A binder for this site on the TlpA family protein disulfide reductase from Methylococcaceae has to satisfy two kinds of surface. One is an extended N-terminal segment with open backbone hydrogen-bonding groups and alternating greasy and basic side chains. The other is a patch of loops around a tryptophan and a cysteine pair, where polar backbone lies among hydrophobic groups.

Target sequence: MITKYFRSNRLGFTLGLILASTSALAIEVGATPPQCNLKQLSDGKALQLAVPGKVVYVDFWASWCGPCAQSMPFLNEISTQYQSEGLEVIGVNLDENRQDALAFLEKHPVNITLAQNEDGQCPSLFGVQAMPSSYIIDRQGKVRHILLGFHSSESADVRQKVQQLLSEK

Starting binder, 80 residues: DEEEEIEELLDDLYEFLDIYADPEKDYKITVLESEPNSLFALAIDEDGEEAYYLVMRPGKQIWVETYLPNGEILMAIKLN

Modelled complex:
């Protein structure tokens, strides 16, 4: 058993900029999502995150991400419940090795659209620094909600956000 | 060298804690498990509050997961 003692090396002068550690280039609510080079994991066909006339729920995940395993049942539930009402759930995978993603999905099966991040740039274009990260895009192609992490206690609130956007034209 | 690998992963955890931990507190850090490219540790602050951290190096990336004492995983945060 190894025991260490830690104290921050930061000086006692907090600049009041602790919130400034958020990415200044992160996507804002109201923005159009960036164009990503994505292909469907199942067949390699090109995939777009903006789907005219649909509400799109984009989720970033990786096979080594423990919290992502916890969110998968929720993603499957909302996809099943709202797909006929115009919801598209898209899981964007960040694994460098495709076989790691496939092994994860074997243990955590979902019936959602799964995308490969072929050139590795989609997470950085969105400014993803936490996983899972989710973006809810309205029927007009605008980001309306940004969700960091997964908290099962918030699932009712997330469903309500999806329902509201689905009710919009 | 196994000891060197543990120290490198501990340095990653220290970098994470420099960003996210309360700078006015001391932490007792106990390594619970270690593997190539991952380290699981318990941090206890001077008030006895606990959190668990999993440091992982998938490929060239460094990620840290934070666990609550009840085992709930909050999120994975990219360090680099």
């Amino acid at each position: 058993m190894i025991t260490k003692y830690f104290r921050s090396n930061r000086l006692g002068f907090t600049l009041g900029l602790i919130l400034a550690s958020t990415s200044a280039l992160a996507i804002e609510v109201g923005a159009t999502p960036p164009q990503c080079n994505l292909k469907q994991l199942s067949d390699g066909k090109a995939l777009q995150l903006a789907v005219p006339g649909k509400v799109v729920y984009v989720d970033f995940w990786a096979s080594w991400c423990g919290p992502c395993a916890q969110s998968m049942p929720f993603l499957n539930e909302i996809s099943t419940q709202y797909q006929s009402e115009g919801l598209e759930v898209i899981g964007v995978n960040l694994d460098e090795n495709r076989q790691d993603a496939l092994a994860f999905l074997e243990k955590h099966p979902v019936n959602i659209t799964l995308a490969q991040n072929e050139d590795g740039q989609c997470p950085s274009l969105f400014g993803v620094q936490a996983m899972p990260s989710s973006y809810i895009i309205d029927r007009q192609g605008k980001v309306r909600h940004i969700l960091l992490g997964f908290h099962s206690s918030e699932s009712a609130d997330v469903r309500q956000k999806v329902q509201q956007l689905l009710s919009e034209k | 060298d196994e000891e060197e690998e543990i120290e490198e992963l501990l340095d990653d955890l220290y970098e994470f804690l420099d960003i996210y931990a309360d700078p006015e507190k001391d932490y007792k850090i106990t390594v619970l498990e270690s593997e190539p490219n991952s380290l699981f540790a318990l941090a206890i602050d001077e008030d006895g509050e606990e959190a668990y951290y999993l440091v992982m190096r998938p490929g060239k990336q460094i990620w840290v997961e934070t666990y609550l004492p009840n085992g709930e995983i909050l999120m994975a945060i990219k360090l680099n």

Nothing here is measured: all structures and binding effects are computational predictions. Each round makes its swaps in the best binder design so far.

The first round swaps A to D at position 21, a helix residue grazing the target's R10, and W to Y at position 63, a strand residue packed against its W64, Q129, A130 and M131. The pair is expected to hurt badly and is dropped. No reliable pose emerges. The smaller ring may fill the patch poorly, though the added charge could also be responsible.

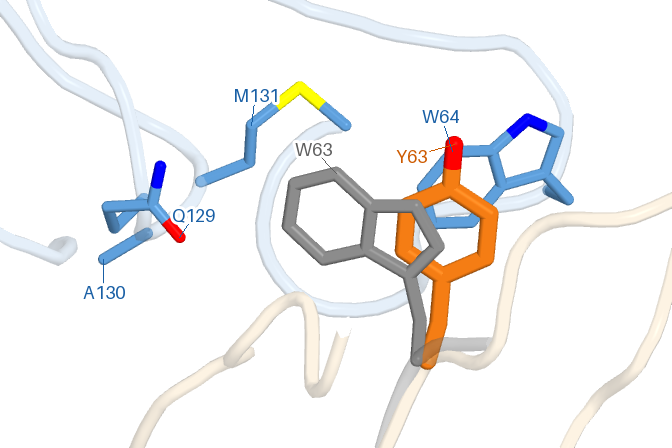
W to Y at binder position 63, laid onto the earlier pose, with the old side chain gray, the new one orange and target W64, Q129, A130 and M131 blue. Here and below, any dashes link polar atoms that lie close in one sampled model; the description keeps to bonds found in a majority of the models.

Next come V to I at position 31, whose strand pairs with and packs against target I2, and A to F at position 76, whose loop backbone bonds to target M131. These are expected to hurt greatly and are set aside. The binder's placement becomes uncertain, perhaps because extra bulk disturbs one of these backbone pairings.

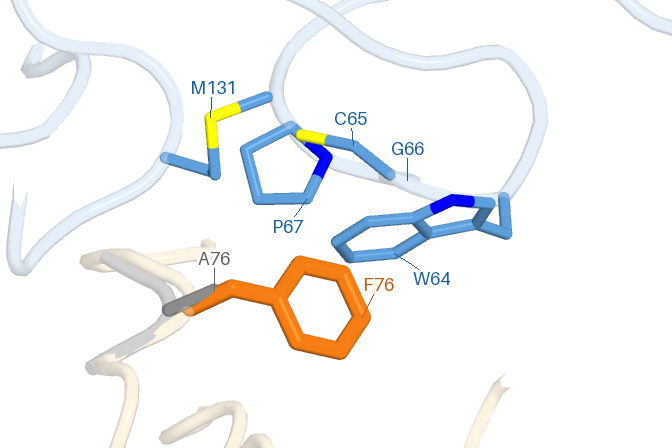
A to F at position 76, with target W64, C65, G66, P67 and M131.

Two loop swaps follow: L to V at position 74, which brushes target P67 and G149 to H151, and K to W at position 78, which packs and pairs backbones with target Q129. A large loss is predicted, and neither stays. With no dependable pose, crowding by the rigid indole is only a guess.

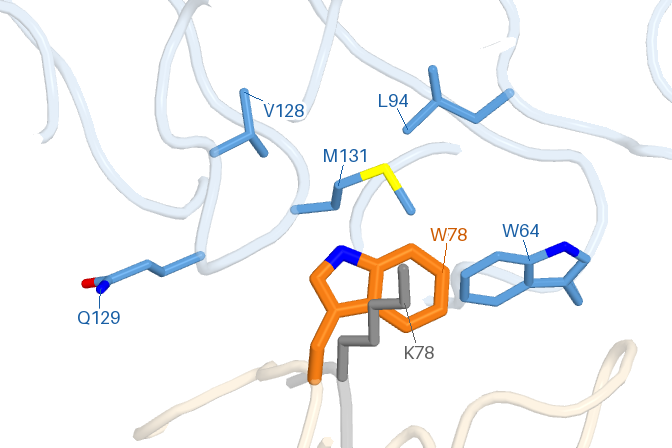
K to W at position 78, with target W64, L94, V128, Q129 and M131.

D to W at position 26 replaces a loop residue salt-bridged to target R7, while A to N at position 76 revisits the backbone partner of target M131. The round is expected to hurt severely and is discarded. The complex is not modelled with confidence. Losing the charge pair and enlarging position 76 are both plausible causes.

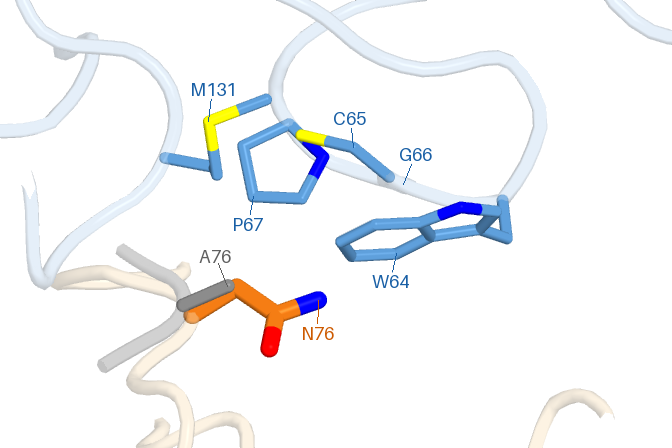
A to N at position 76, with target W64, C65, G66, P67 and M131.

M to Y at position 75 changes a loop residue lying against target A130, L148 and G149. This is expected to hurt, so methionine stays. No clear pose results, and a flexible chain probably fits this nonpolar surface better than a stiff ring.

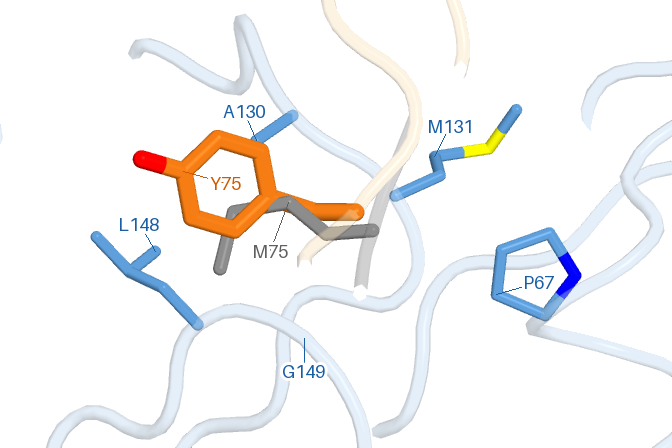
M to Y at position 75, with target P67, A130, M131, L148 and G149.

In the binder's helix, L to A at position 17 trims a side chain resting on target F6. The swap is expected to hurt and is not kept. Alanine still reaches F6 but presumably covers less of it.

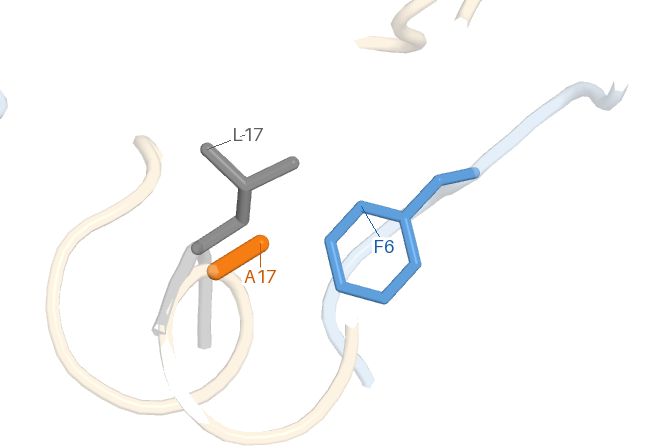
L to A at position 17, beside target F6.

The next round swaps D to N at position 18, hydrogen-bonded to target S8, N9 and R10, and E to K at position 72, a loop residue skimming target H151. Predicted binding is essentially unchanged, and neither is adopted. N18 keeps the bonds and adds contact with target F6, while K72 has no lasting partner. Neither acid appears essential.

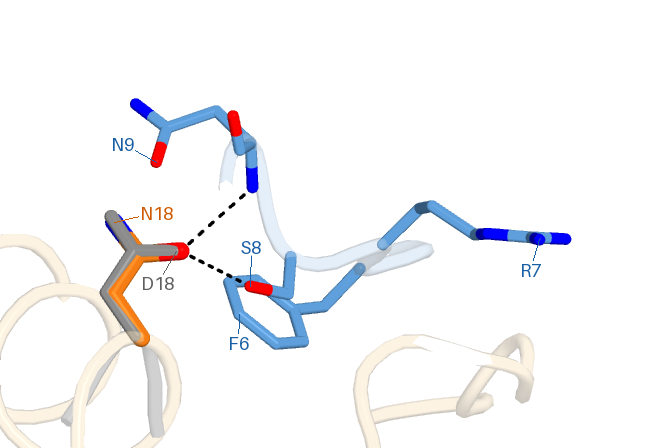
D to N at position 18, with target F6, R7, S8 and N9.

L to I at position 17, against target F6, comes with P to W at position 58, a strand residue against target W64. Together they are expected to hurt, and both are left behind. The pose is uncertain, so branching in the helix and bulk beside W64 cannot be separated as causes.

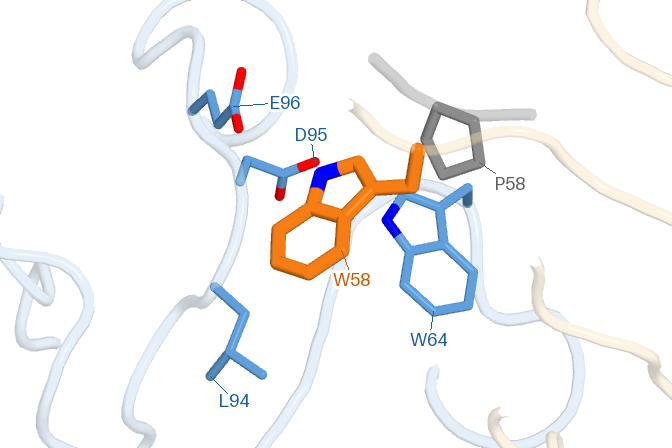
P to W at position 58, with target W64, L94, D95 and E96.

On its own, L to R at position 17 puts a charge in place of the binder's contact with target F6. It is expected to hurt, and leucine remains. No trustworthy pose is found. With the alanine result, this suggests that a full-sized nonpolar side chain suits the position at this stage.

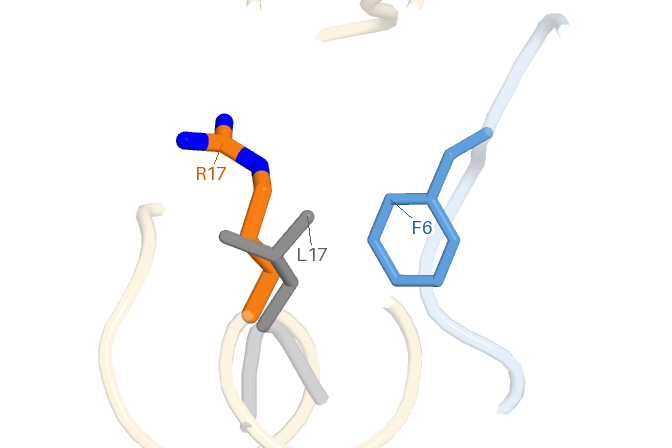
L to R at position 17, laid onto the earlier pose beside target F6.

P to I at position 58 returns to a residue packed on target W64. The swap is expected to help and joins the best design so far. I58 keeps that contact. Elsewhere, binder T30 gains a hydrogen bond to target T3, and binder I6 leaves target I2. Isoleucine likely suits the strand better while offering the indole a nonpolar face.

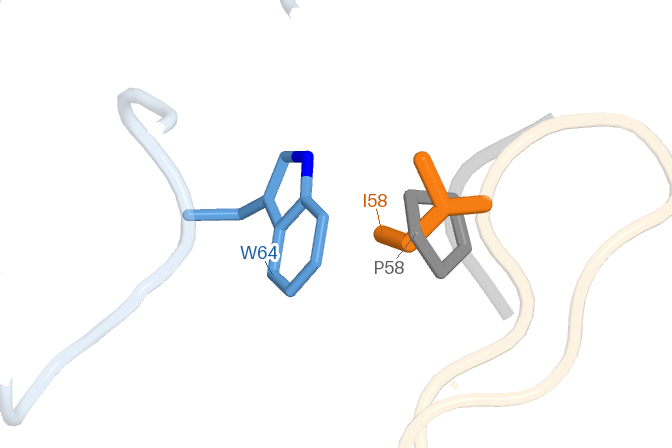
P to I at position 58, beside target W64.

E to L at position 65 alters a strand residue that bonds to the target's G66 backbone and packs on its P67. This is expected to hurt sharply and is rejected. The model settles on no firm pose. Leucine's side chain cannot hydrogen-bond, which probably leaves target backbone unsatisfied.

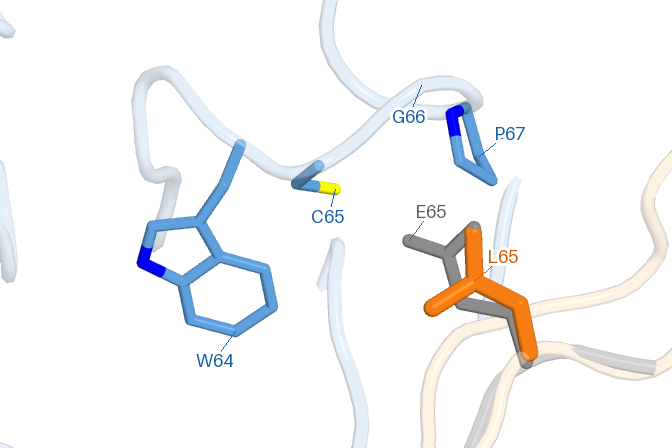
E to L at position 65, with target W64, C65, G66 and P67.

The loops then receive E to P at position 24, lightly touching target R7 and L11, and M to P at position 75, against target A130, L148 and G149. The pair is expected to hurt and goes no further. The pose shifts: P24 has no steady partner, and P75 meets target F6 and G149. Binder L17, D18 and D26 lose their links to target F6, S8 and R7, respectively. Either proline may distort its loop.

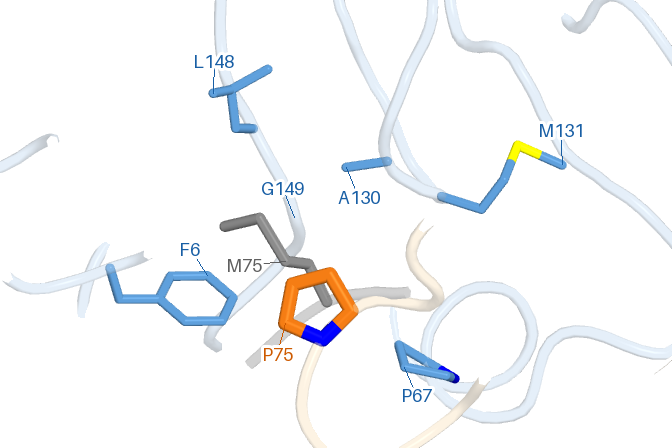
M to P at position 75, with target F6, P67, A130, M131, L148 and G149.

I to W at position 29 enlarges a strand residue whose backbone pairs with target K4. It is expected to hurt, so isoleucine is retained. W29 keeps the pairing and packs on K4, while binder L74 gains target H151 and binder M75 loses target A130. These contacts do not clearly explain the result.

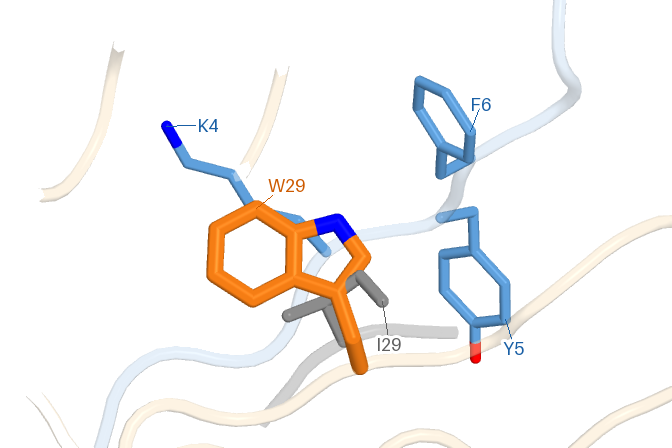
I to W at position 29, with target K4, Y5 and F6.

Q to T at position 61, a strand residue with no steady target contact, accompanies A to P at position 76, the backbone partner of target M131. They are expected to help, and both carry forward. T61 remains unengaged, while P76 keeps the backbone bond and packs on target W64, C65, P67 and M131. Binder L54 gains target W64, and binder I58 and G59 reach target E96, although binder L17 and Y27 stop packing on target F6 and binder D18 releases target S8. The compact ring plausibly fills a recess and steadies the loop, but its share is not isolated.

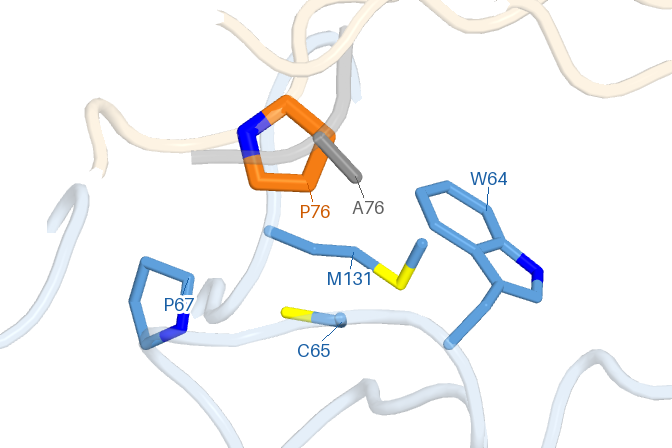
A to P at position 76, with target W64, C65, P67 and M131.

Two acids become amides: D to N at position 18, now bonded only to the target's N9 backbone, and E to Q at position 65, which touches target C65 and bonds to the G66 backbone. This round is expected to help, and both swaps are kept. N18 has no steady contact, while Q65 bonds to the backbones of target W64 and G66. Binder D11 gains a salt bridge to target K4, and binder P76 loses target P67. An amide can donate as well as accept hydrogen bonds, which may explain the gain, though either swap could contribute.

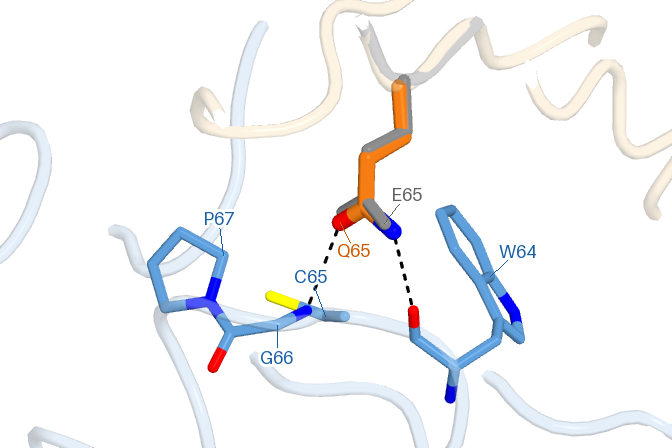
E to Q at position 65, with target W64, C65, G66 and P67.

M to H at position 56, a strand residue on target W64, is paired with I to H at position 73, a loop residue grazing target G66 and P67. The combination is expected to hurt considerably and is not taken up. H56 still meets W64, H73 packs on G66, and binder M75 gains target M131. The contacts leave the loss unexplained, though burying polar rings may be costly.

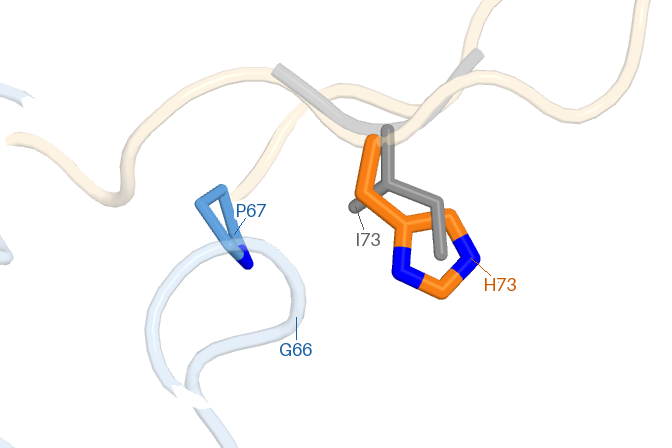
I to H at position 73, with target G66 and P67.

The best design overall carries N18, I58, T61, Q65 and P76. It is predicted to bind far better than the start, with a confidently modelled interface.

Final binder: DEEEEIEELLDDLYEFLNIYADPEKDYKITVLESEPNSLFALAIDEDGEEAYYLVMRIGKTIWVQTYLPNGEILMPIKLN

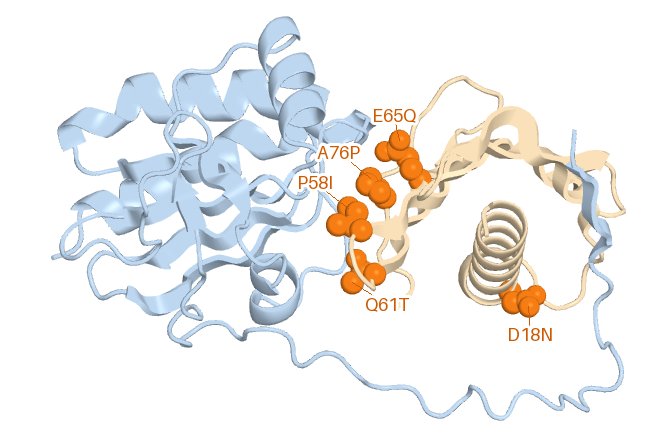
The final complex, with the target pale blue, the binder pale orange and side chains that differ from the start as orange spheres.

For this target, the predictions favor a binder strand pairing through Y27, I29 and V31 with target F6, K4 and I2, alongside acids at binder positions 7, 11 and 46 facing target K4 and R10. Around target W64 they favor nonpolar side chains: binder L54, M56, I58 and the broad ring of W63. Position 65 appears to need a side chain that hydrogen-bonds to target backbone, with glutamine in the best design. The binder's final loop is best served by flexible M75 against target A130 and L148, compact P76 by target M131, and K78 pairing with target Q129.

The predictions argue against leucine at binder position 65, tyrosine at 75, tryptophan at 29, and alanine or arginine at 17 while it contacts target F6. Larger side chains at 76 or 78 and histidines at 56 and 73 also look unfavorable, though that evidence comes only from paired swaps.